The binder covered a patch of helix, loop and strand on an SprT-like domain-containing protein from Candidatus Curtissbacteria, a surface where charged side chains lay among hydrophobic ones. Both the structures and the effects on binding described here came from computation, with nothing measured at the bench.

The target, possibly one domain of the full protein: MRSDQWLEDKLDFLLRKYFANVKIKEPIEIKWGRNAKYRFGSIKLLKPRGLKFITKRSKPQKSIVTITSMFKDEKIPVAVVEYTIAHELCHYSHGFSSSNKRLFRHPHHGGVINQELTQRGAEELIAPFKTWLKSYRAKIRERRIKF

The starting binder, a nanobody: QVQLQESGGGLVQAGGSLRLSCAASGGTRRLSIMAWFRQAPGKAREFAAGIRIRSGATDYEDSVKGRFTISRDNAKNTMYLQMNSLKPEDTAVYYCAAGQSYNVNAPFEEDDFFYWGKGTQVTVSS

Structure prediction before any mutation:
Amino acid sequence: MRSDQWLEDKLDFLLRKYFANVKIKEPIEIKWGRNAKYRFGSIKLLKPRGLKFITKRSKPQKSIVTITSMFKDEKIPVAVVEYTIAHELCHYSHGFSSSNKRLFRHPHHGGVINQELTQRGAEELIAPFKTWLKSYRAKIRERRIKF
Amino acid sequence: QVQLQESGGGLVQAGGSLRLSCAASGGTRRLSIMAWFRQAPGKAREFAAGIRIRSGATDYEDSVKGRFTISRDNAKNTMYLQMNSLKPEDTAVYYCAAGQSYNVNAPFEEDDFFYWGKGTQVTVSS
């Protein structure tokens, strides 16, 4: 089973390799989420409540990437996990769930993320993810057919 | 939450030395850069020295280069600033700072740092 540390190391690796030029305006954290079967990743900008927002001792907000705990299973290809994290980092760079300038009115539609990944040199993650996803969708439909 | 605690400041005569420490606690695994900034009376806060946690690469403001040495003990999550050959112009409040930046070709900028200590006073007398 992939650890919390393994997941954090993947975030650092992807930031260094593909997102080095992205300004990080608040801490980015990553964690395992629930065993979600359809939504594999998300990113959320957490804002502090109450008096913590007005203090200057620490940054009051952070961005949290959440990855489905289904991906803790080492049978899931590493490129699938990396693609999922990189997808969320594209949202971060576009100003969604971050303090960066918003580049689009809405989150990606029609392949904008894969264009971004290609521009960053991360296109090598796209095909493995698509191949795995096709196989995964077939498996999910097969289980629903019994009985 | 990350918390930074400076120590080691004080009064020292010109030509003397001090060693500042900054202990980091609370979720420090996400930090990629640490630095010392300083603010002299009536002046803006300025970068003094910085370190990239993973590589150990360092950078210094020109006026402290060769006199100050930044280092880090990864096991203790503690950063140090060894200040030698101190001058009255080094008198300032010294702030420990930590943040994230992965652009190794860019200089450290103040807005790369999310967490700040309360500061420690260094006073260098003639």

Residues are numbered sequentially along each chain, without an antibody numbering scheme. The target's helix presented Glu8, Asp12, Leu15 and Arg16, and its loop ran through Ala20, Lys23, Ile24 and Pro27 into a strand at Ile28. All mutations were in the binder, and each round was built on and compared with the best design so far.

## Round 1: E110L

The binder's Glu110, in CDR3, had no lasting contact with the target. Carrying E110L, the binder was predicted to attach about as firmly as before. Leucine found no partner either, which probably explained why exchanging a charge for a hydrophobic group mattered so little. The starting design was retained.

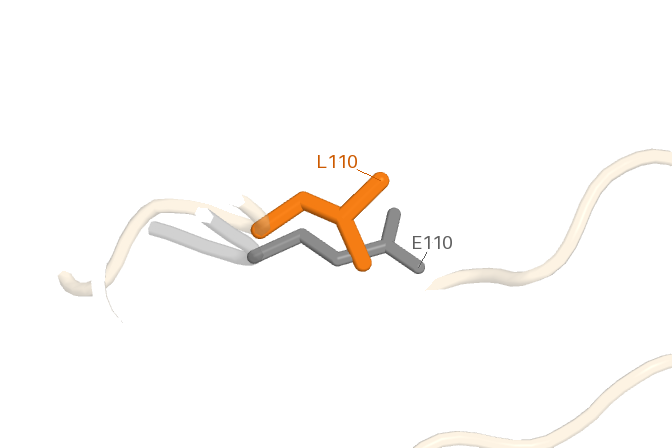
E110L, with the old side chain gray and the new one orange; target residues, blue in these close-ups, were too distant to draw. These views use one predicted model apiece and draw its polar contacts as dashes; the description keeps to bonds found in a majority of the models.

## Round 2: R30Y

Arg30, in the binder's CDR1, lay against the target's Leu11 and formed a salt bridge with Asp12. With R30Y, the binder was predicted to bind more readily. Tyrosine rested against the target's Glu8, Leu11 and Glu29 and hydrogen-bonded to Glu8 and the backbone of Ile30. This wider contact across helix and strand may have outweighed the lost salt bridge. R30Y was carried forward.

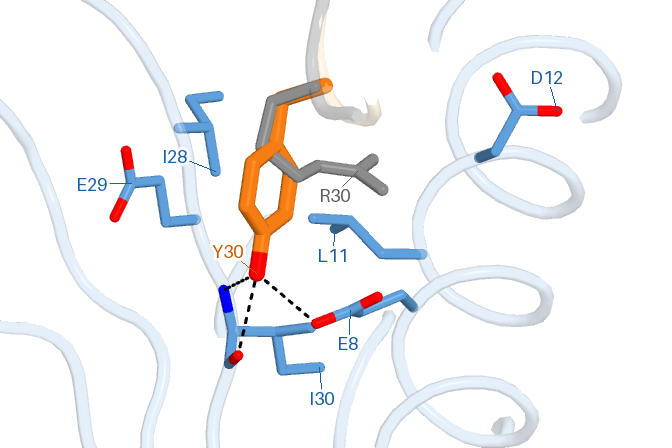
R30Y beside the target's Glu8, Leu11, Asp12, Glu29 and Ile30.

## Round 3: F114W

The binder's Phe114, in CDR3, lay along the target's loop at Ile24, Lys25, Glu26 and Pro27. After F114W, the predicted affinity was lower. Tryptophan touched the same residues, so the contacts did not explain the loss, though its larger ring may have fitted less comfortably. Phenylalanine stayed.

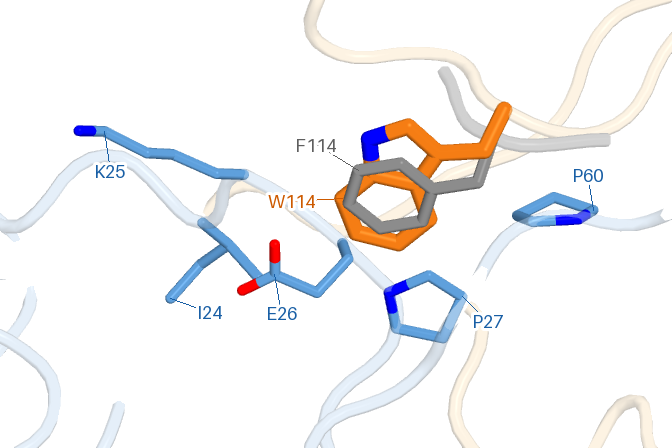
F114W with the target's loop from Ile24 to Pro27.

## Round 4: Q100H

Gln100, in the binder's CDR3, touched the target's Ile24 and hydrogen-bonded to the backbone of Ile28. When Q100H was examined, modelled binding was greatly diminished. Histidine still met Ile24 but lost the hydrogen bond, and the binder's Tyr30 left the target's Leu11. The likely trouble was that contacts were given up with nothing in exchange. The mutation was dropped.

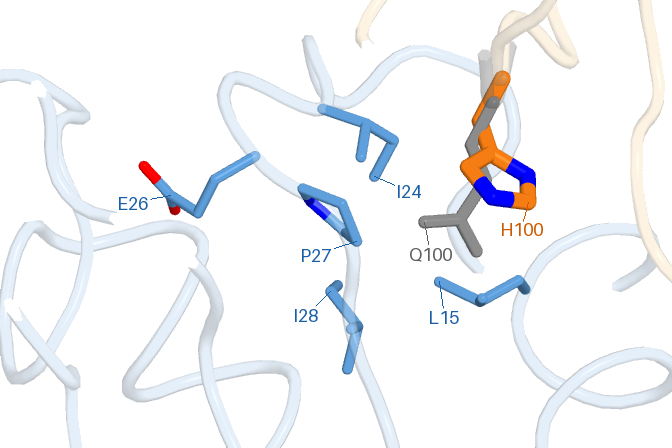
Q100H near the target's Ile24, Pro27 and Ile28.

## Round 5: Y30D/Q100E

The binder's Tyr30 spanned the target's helix and strand, while Gln100 met Ile24 and the Ile28 backbone. Carrying Y30D/Q100E, the binder was expected to attach far less firmly. It could not be placed reliably on the target, so no new contacts could be read. Added negative charge near the target's Glu8, Asp12 and Glu29 was a plausible cause, but neither mutation could be singled out. Both were discarded.

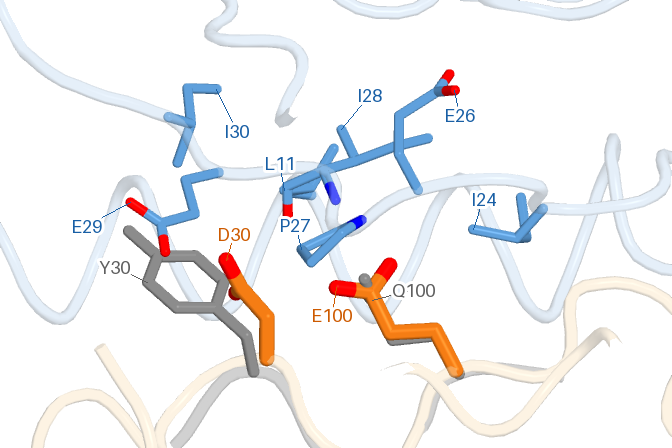
Y30D/Q100E laid onto the earlier design's pose, near the target's Leu11, Ile24, Ile28 and Glu29.

## Round 6: F114R

The binder's Phe114 covered the target's loop from Ile24 to Pro27. With F114R, the modelled binder bound much less readily. Arginine hydrogen-bonded to the backbone of the target's Lys25 and Pro60, but of the original packing only that with Pro27 survived. Polar links apparently could not replace a ring lying along the loop, and Phe114 was kept.

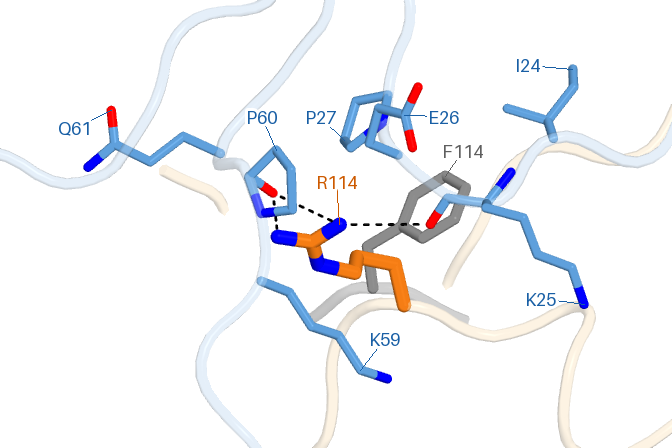
F114R among the target's Ile24, Lys25, Pro27 and Pro60.

## Round 7: Y30R/Q100E

The binder's Tyr30 touched the target's Glu8, Leu11 and Glu29, and Gln100 bonded to the Ile28 backbone. After Y30R/Q100E, the computed affinity was far lower. Glu100 kept only the Ile24 contact. Arg30 met Leu11 and took over the bond to Ile28, while the binder's Arg29 switched its salt bridge from Glu8 to Asp9.

Unlike glutamine, glutamate normally cannot donate a hydrogen bond, which may have hurt. However, the pair also undid the gain of round 2, so the blame could not be cleanly divided. Neither mutation was kept.

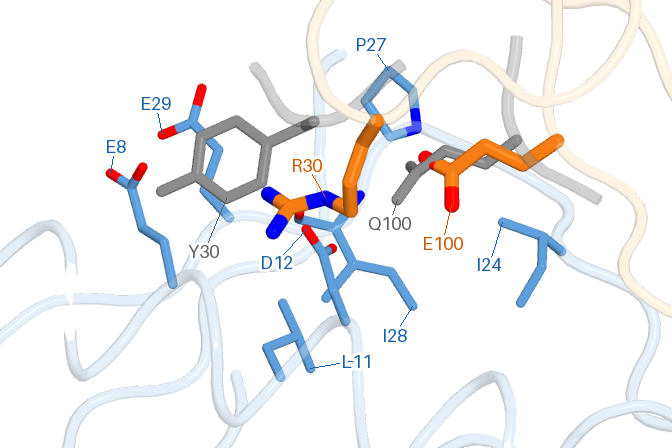
Y30R/Q100E with the target's Glu8, Leu11, Ile24 and Ile28.

## Round 8: D112W

Asp112, in the binder's CDR3, formed a salt bridge with the target's Lys23. Here D112W was examined, and predicted binding was sharply diminished. Tryptophan leaned on the lysine but could not pair with its charge. That loss was the likely cause, and a hydrogen bond gained between the binder's Tyr102 and the target's Asp12 did not make up for it. Aspartate stayed.

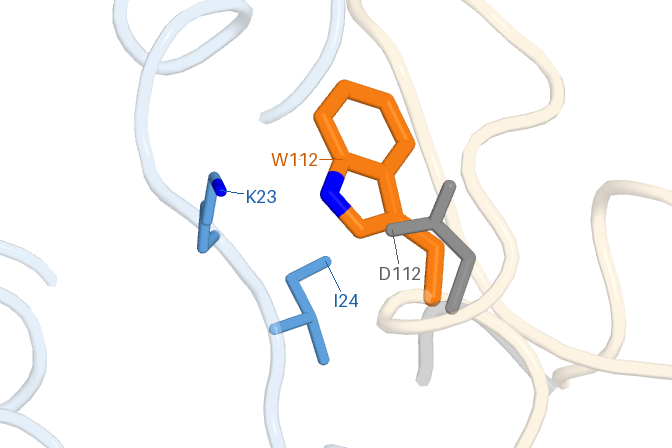
D112W beside the target's Lys23 and Ile24.

## Round 9: F114M

The ring of the binder's Phe114 rested on the target's Ile24, Lys25, Glu26 and Pro27. Carrying F114M, the binder was predicted to hold on far less firmly. Methionine missed Glu26 while reaching the rest. Hydrophobicity alone seemed insufficient, perhaps because a flexible chain offers less flat surface than a ring. The mutation was set aside.

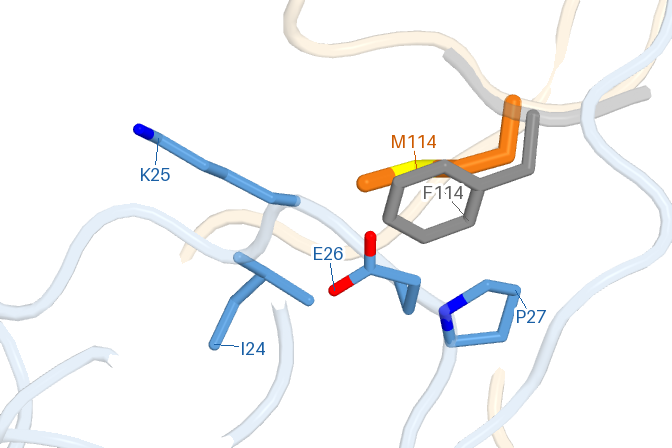
F114M against the target's Ile24, Lys25, Glu26 and Pro27.

## Round 10: Q100Y

The binder's Gln100 sat against the target's Ile24, its amide bonded to the Ile28 backbone. With Q100Y, the binder was expected to bind more readily. Tyrosine gave up that bond but lay against both Ile24 and Pro27. The binder's Arg29 and Tyr30 also moved their polar contacts from the target's Glu8 to Asp9.

Histidine had lost the same bond without reaching Pro27, so the added packing probably made the difference, as aromatic rings often sit well against proline. Q100Y joined R30Y in the best design so far.

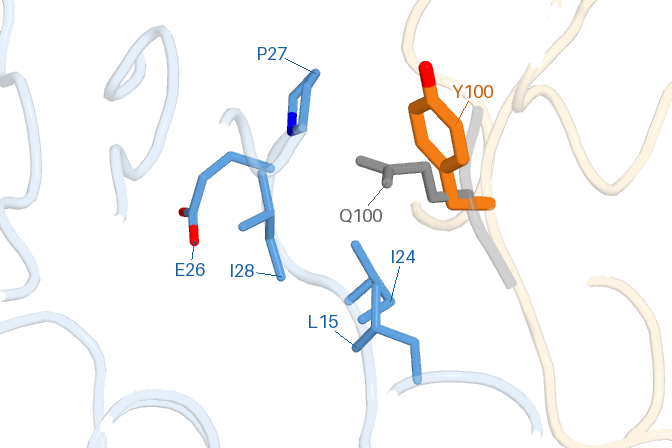
Q100Y near the target's Ile24, Pro27 and Ile28.

## Round 11: D112I

The binder's Asp112 was still paired with the target's Lys23. After D112I, the modelled affinity was lower. Isoleucine, like tryptophan, merely touched the lysine. A similar result from such differently shaped side chains suggested that the negative charge was what counted. Asp112 was retained.

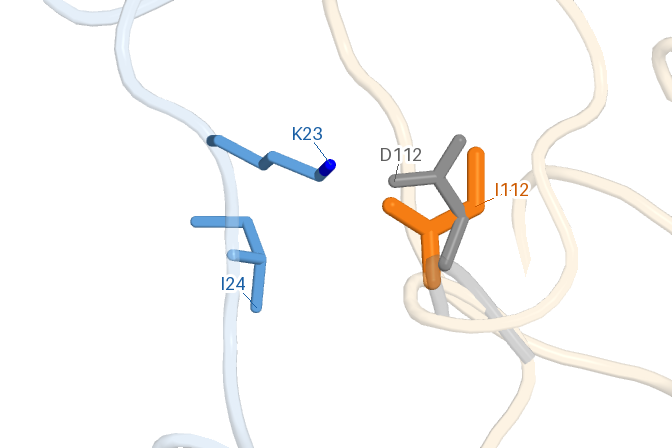
D112I next to the target's Lys23 and Ile24.

## Round 12: Y30R/S101N

By now the binder's Tyr30 lay on the target's Glu8, Asp9 and Asp12 and hydrogen-bonded to Asp9, while Ser101 in CDR3 had no consistent partner. When Y30R/S101N was examined, predicted binding was enhanced. Arg30 lay against Glu8 and Asp12, formed a salt bridge with Asp12 and bonded to the Ile28 backbone. Asn101 had no consistent partner either.

Elsewhere, the binder's Arg29 regained the target's Glu8 and its Tyr102 bonded to Asp12, while its Arg54 lost a salt bridge to Asp12. Arginine plausibly suited the acidic helix once Tyr100 was present, but an indirect effect of Asn101 could not be excluded. Both mutations were carried forward.

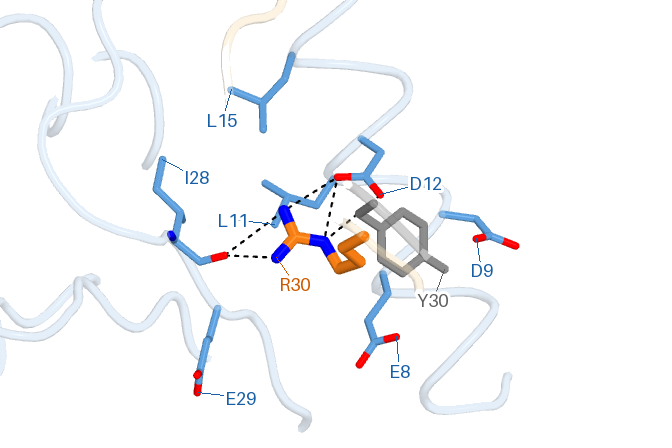
Y30R among the target's Glu8, Asp9, Asp12 and Ile28.

## Round 13: F114L

The binder's Phe114 still spanned the target's Ile24 to Pro27. Carrying F114L, the binder was computed to attach less firmly. Leucine kept Lys25, Glu26 and Pro27 but lost Ile24, although the binder's Tyr115 gained contact with Pro27. The smaller side chain probably could not cover the whole stretch, and it was not adopted.

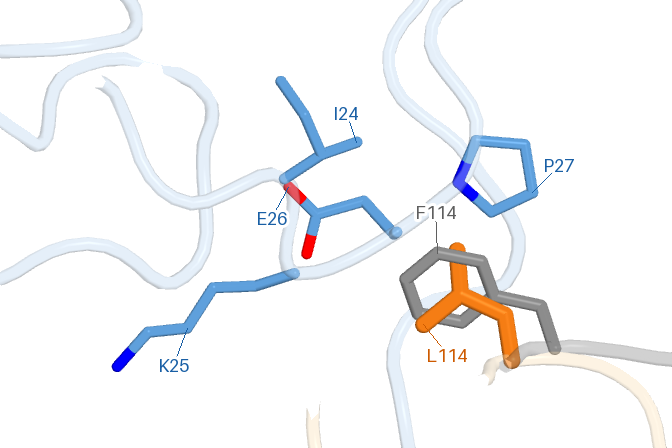
F114L along the target's loop from Ile24 to Pro27.

## Round 14: R54F

Arg54, in the binder's CDR2, touched the target's Arg16, bringing like charges together. With R54F, the binder was predicted to bind about as readily as before. Phenylalanine also rested on Arg16, without the repulsion. That repulsion may have been mild to begin with, since water screens exposed charges. The best design so far kept Arg54.

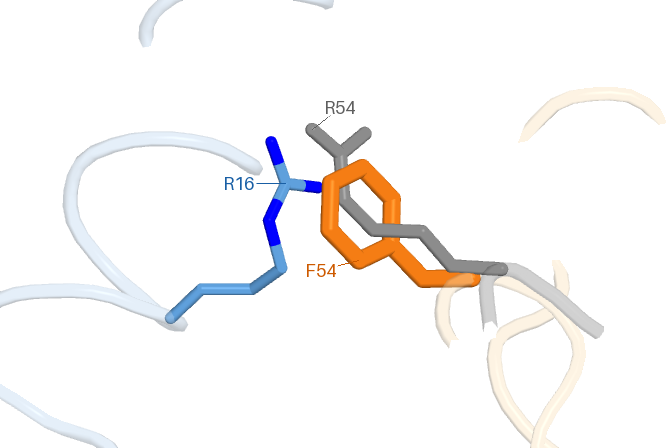
R54F beside the target's Arg16.

## Round 15: Y100R

The binder's Tyr100 lay against the target's Ile24 and Pro27. After Y100R, the expected affinity was far lower. Arginine formed a salt bridge with the target's Asp12, touched Leu15 and Ile24, and bonded to the Ile28 backbone. Yet it left Pro27, the binder shifted, and CDR1 lost several of its contacts with the helix. Attractive local bonds seemed to come at the expense of the overall fit, and tyrosine stayed.

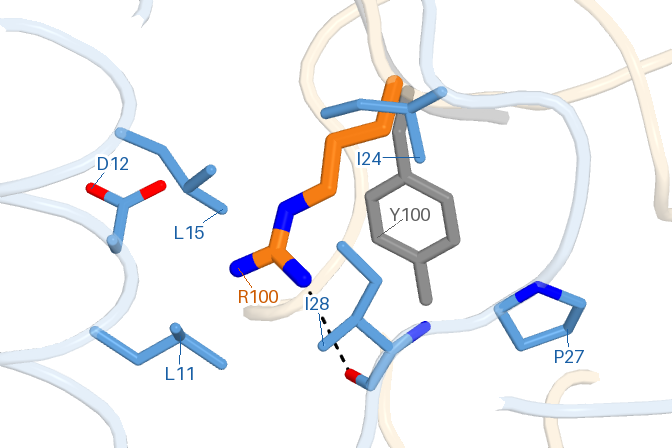
Y100R with the target's Asp12, Leu15, Ile24, Pro27 and Ile28.

## Round 16: Y102L

Tyr102, in the binder's CDR3, nestled among the target's Leu15, Arg16, Ala20 and Ile24 and hydrogen-bonded to Asp12. Here Y102L was examined, and computed binding was greatly diminished. Leucine lost both Ile24 and the hydrogen bond. The site appeared to need tyrosine's combination of a ring linking helix to loop and a hydroxyl for the acid. Tyr102 was kept.

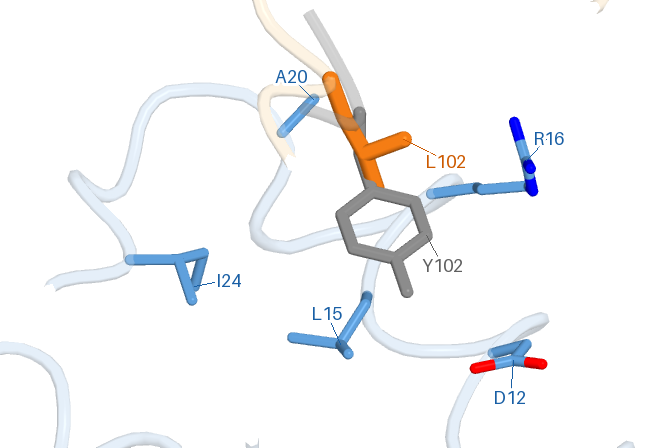
Y102L among the target's Asp12, Leu15, Arg16, Ala20 and Ile24.

## Round 17: R29M

The binder's Arg29, in CDR1, touched the target's Gln5 and formed salt bridges with Glu8 and Asp9. Carrying R29M, the binder was predicted to attach less firmly. Methionine made no lasting contact, and the binder's Arg30 and Tyr102 each lost an interaction with the target's Asp12. The positive charge had probably helped hold this edge against the helix, and it was retained.

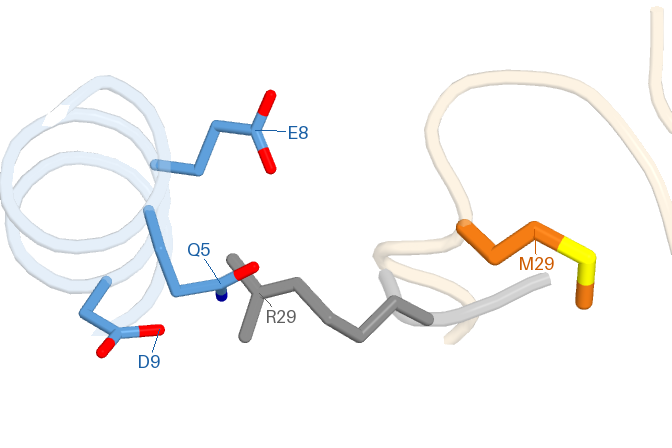
R29M near the target's Gln5, Glu8 and Asp9.

## Round 18: Y102W/F114Y

The binder's Tyr102 linked the target's helix and loop, and Phe114 covered Ile24 to Pro27. With Y102W/F114Y, the modelled binder bound far less readily. Trp102 touched only the target's Leu15 and Arg16. Tyr114 bonded to the Ile24 backbone and met Glu26, Pro27 and Lys59.

The binder's Tyr100 also left Ile24, and its Asn103 lost a backbone hydrogen bond to the target's Ala20. Loss of packing around Ile24 was a likely cause, though the mutations' separate shares were unknown. Neither was kept.

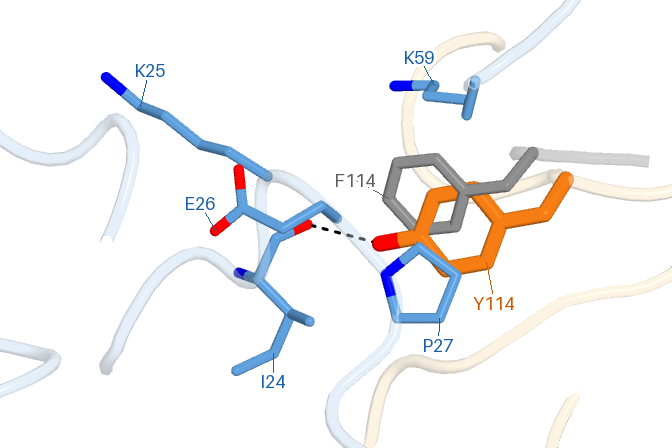
F114Y with the target's Ile24, Glu26, Pro27 and Lys59.

## What the predictions favored

The best design overall came from round 12 and was predicted to bind far better than the start, with a confidently modelled interface. Because position 30 had returned to arginine, it differed from the start only by Q100Y/S101N.

Its sequence: QVQLQESGGGLVQAGGSLRLSCAASGGTRRLSIMAWFRQAPGKAREFAAGIRIRSGATDYEDSVKGRFTISRDNAKNTMYLQMNSLKPEDTAVYYCAAGYNYNVNAPFEEDDFFYWGKGTQVTVSS

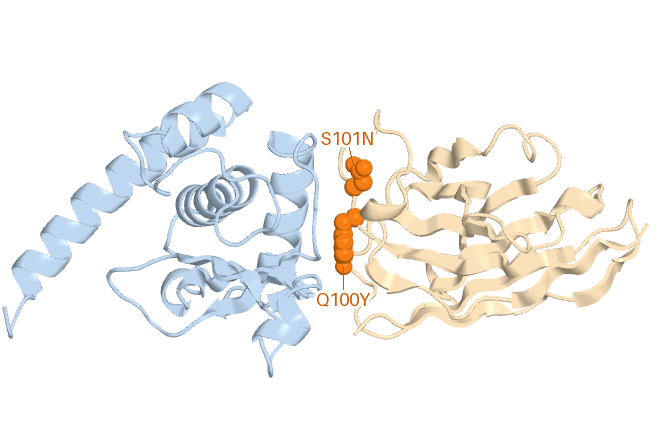
The final complex, with the target pale blue, the binder pale orange and the side chains that differ from the start as orange spheres.

The predictions favored an aromatic core in CDR3 gathered around the target's Ile24. The binder's Tyr100 reached Pro27, Tyr102 joined the loop to the helix and bonded to Asp12, and Phe114 lay along the loop. Complementary charges flanked this core: the binder's Arg29 and Arg30 faced the target's Glu8, Asp9 and Asp12, and its Asp111 and Asp112 faced Lys23. Position 30 also accepted tyrosine, with the preference apparently depending on its neighbors, while positions 54 and 110 tolerated the hydrophobic replacements tried.

The predictions argued against removing the charge at binder positions 29 or 112, placing histidine or arginine at 100, or exchanging Tyr102 or Phe114 for aliphatic side chains. A larger ring or arginine at 114 also fared poorly. Acids at 30 and 100 looked unfavorable too, although they were tested only in combination with another mutation.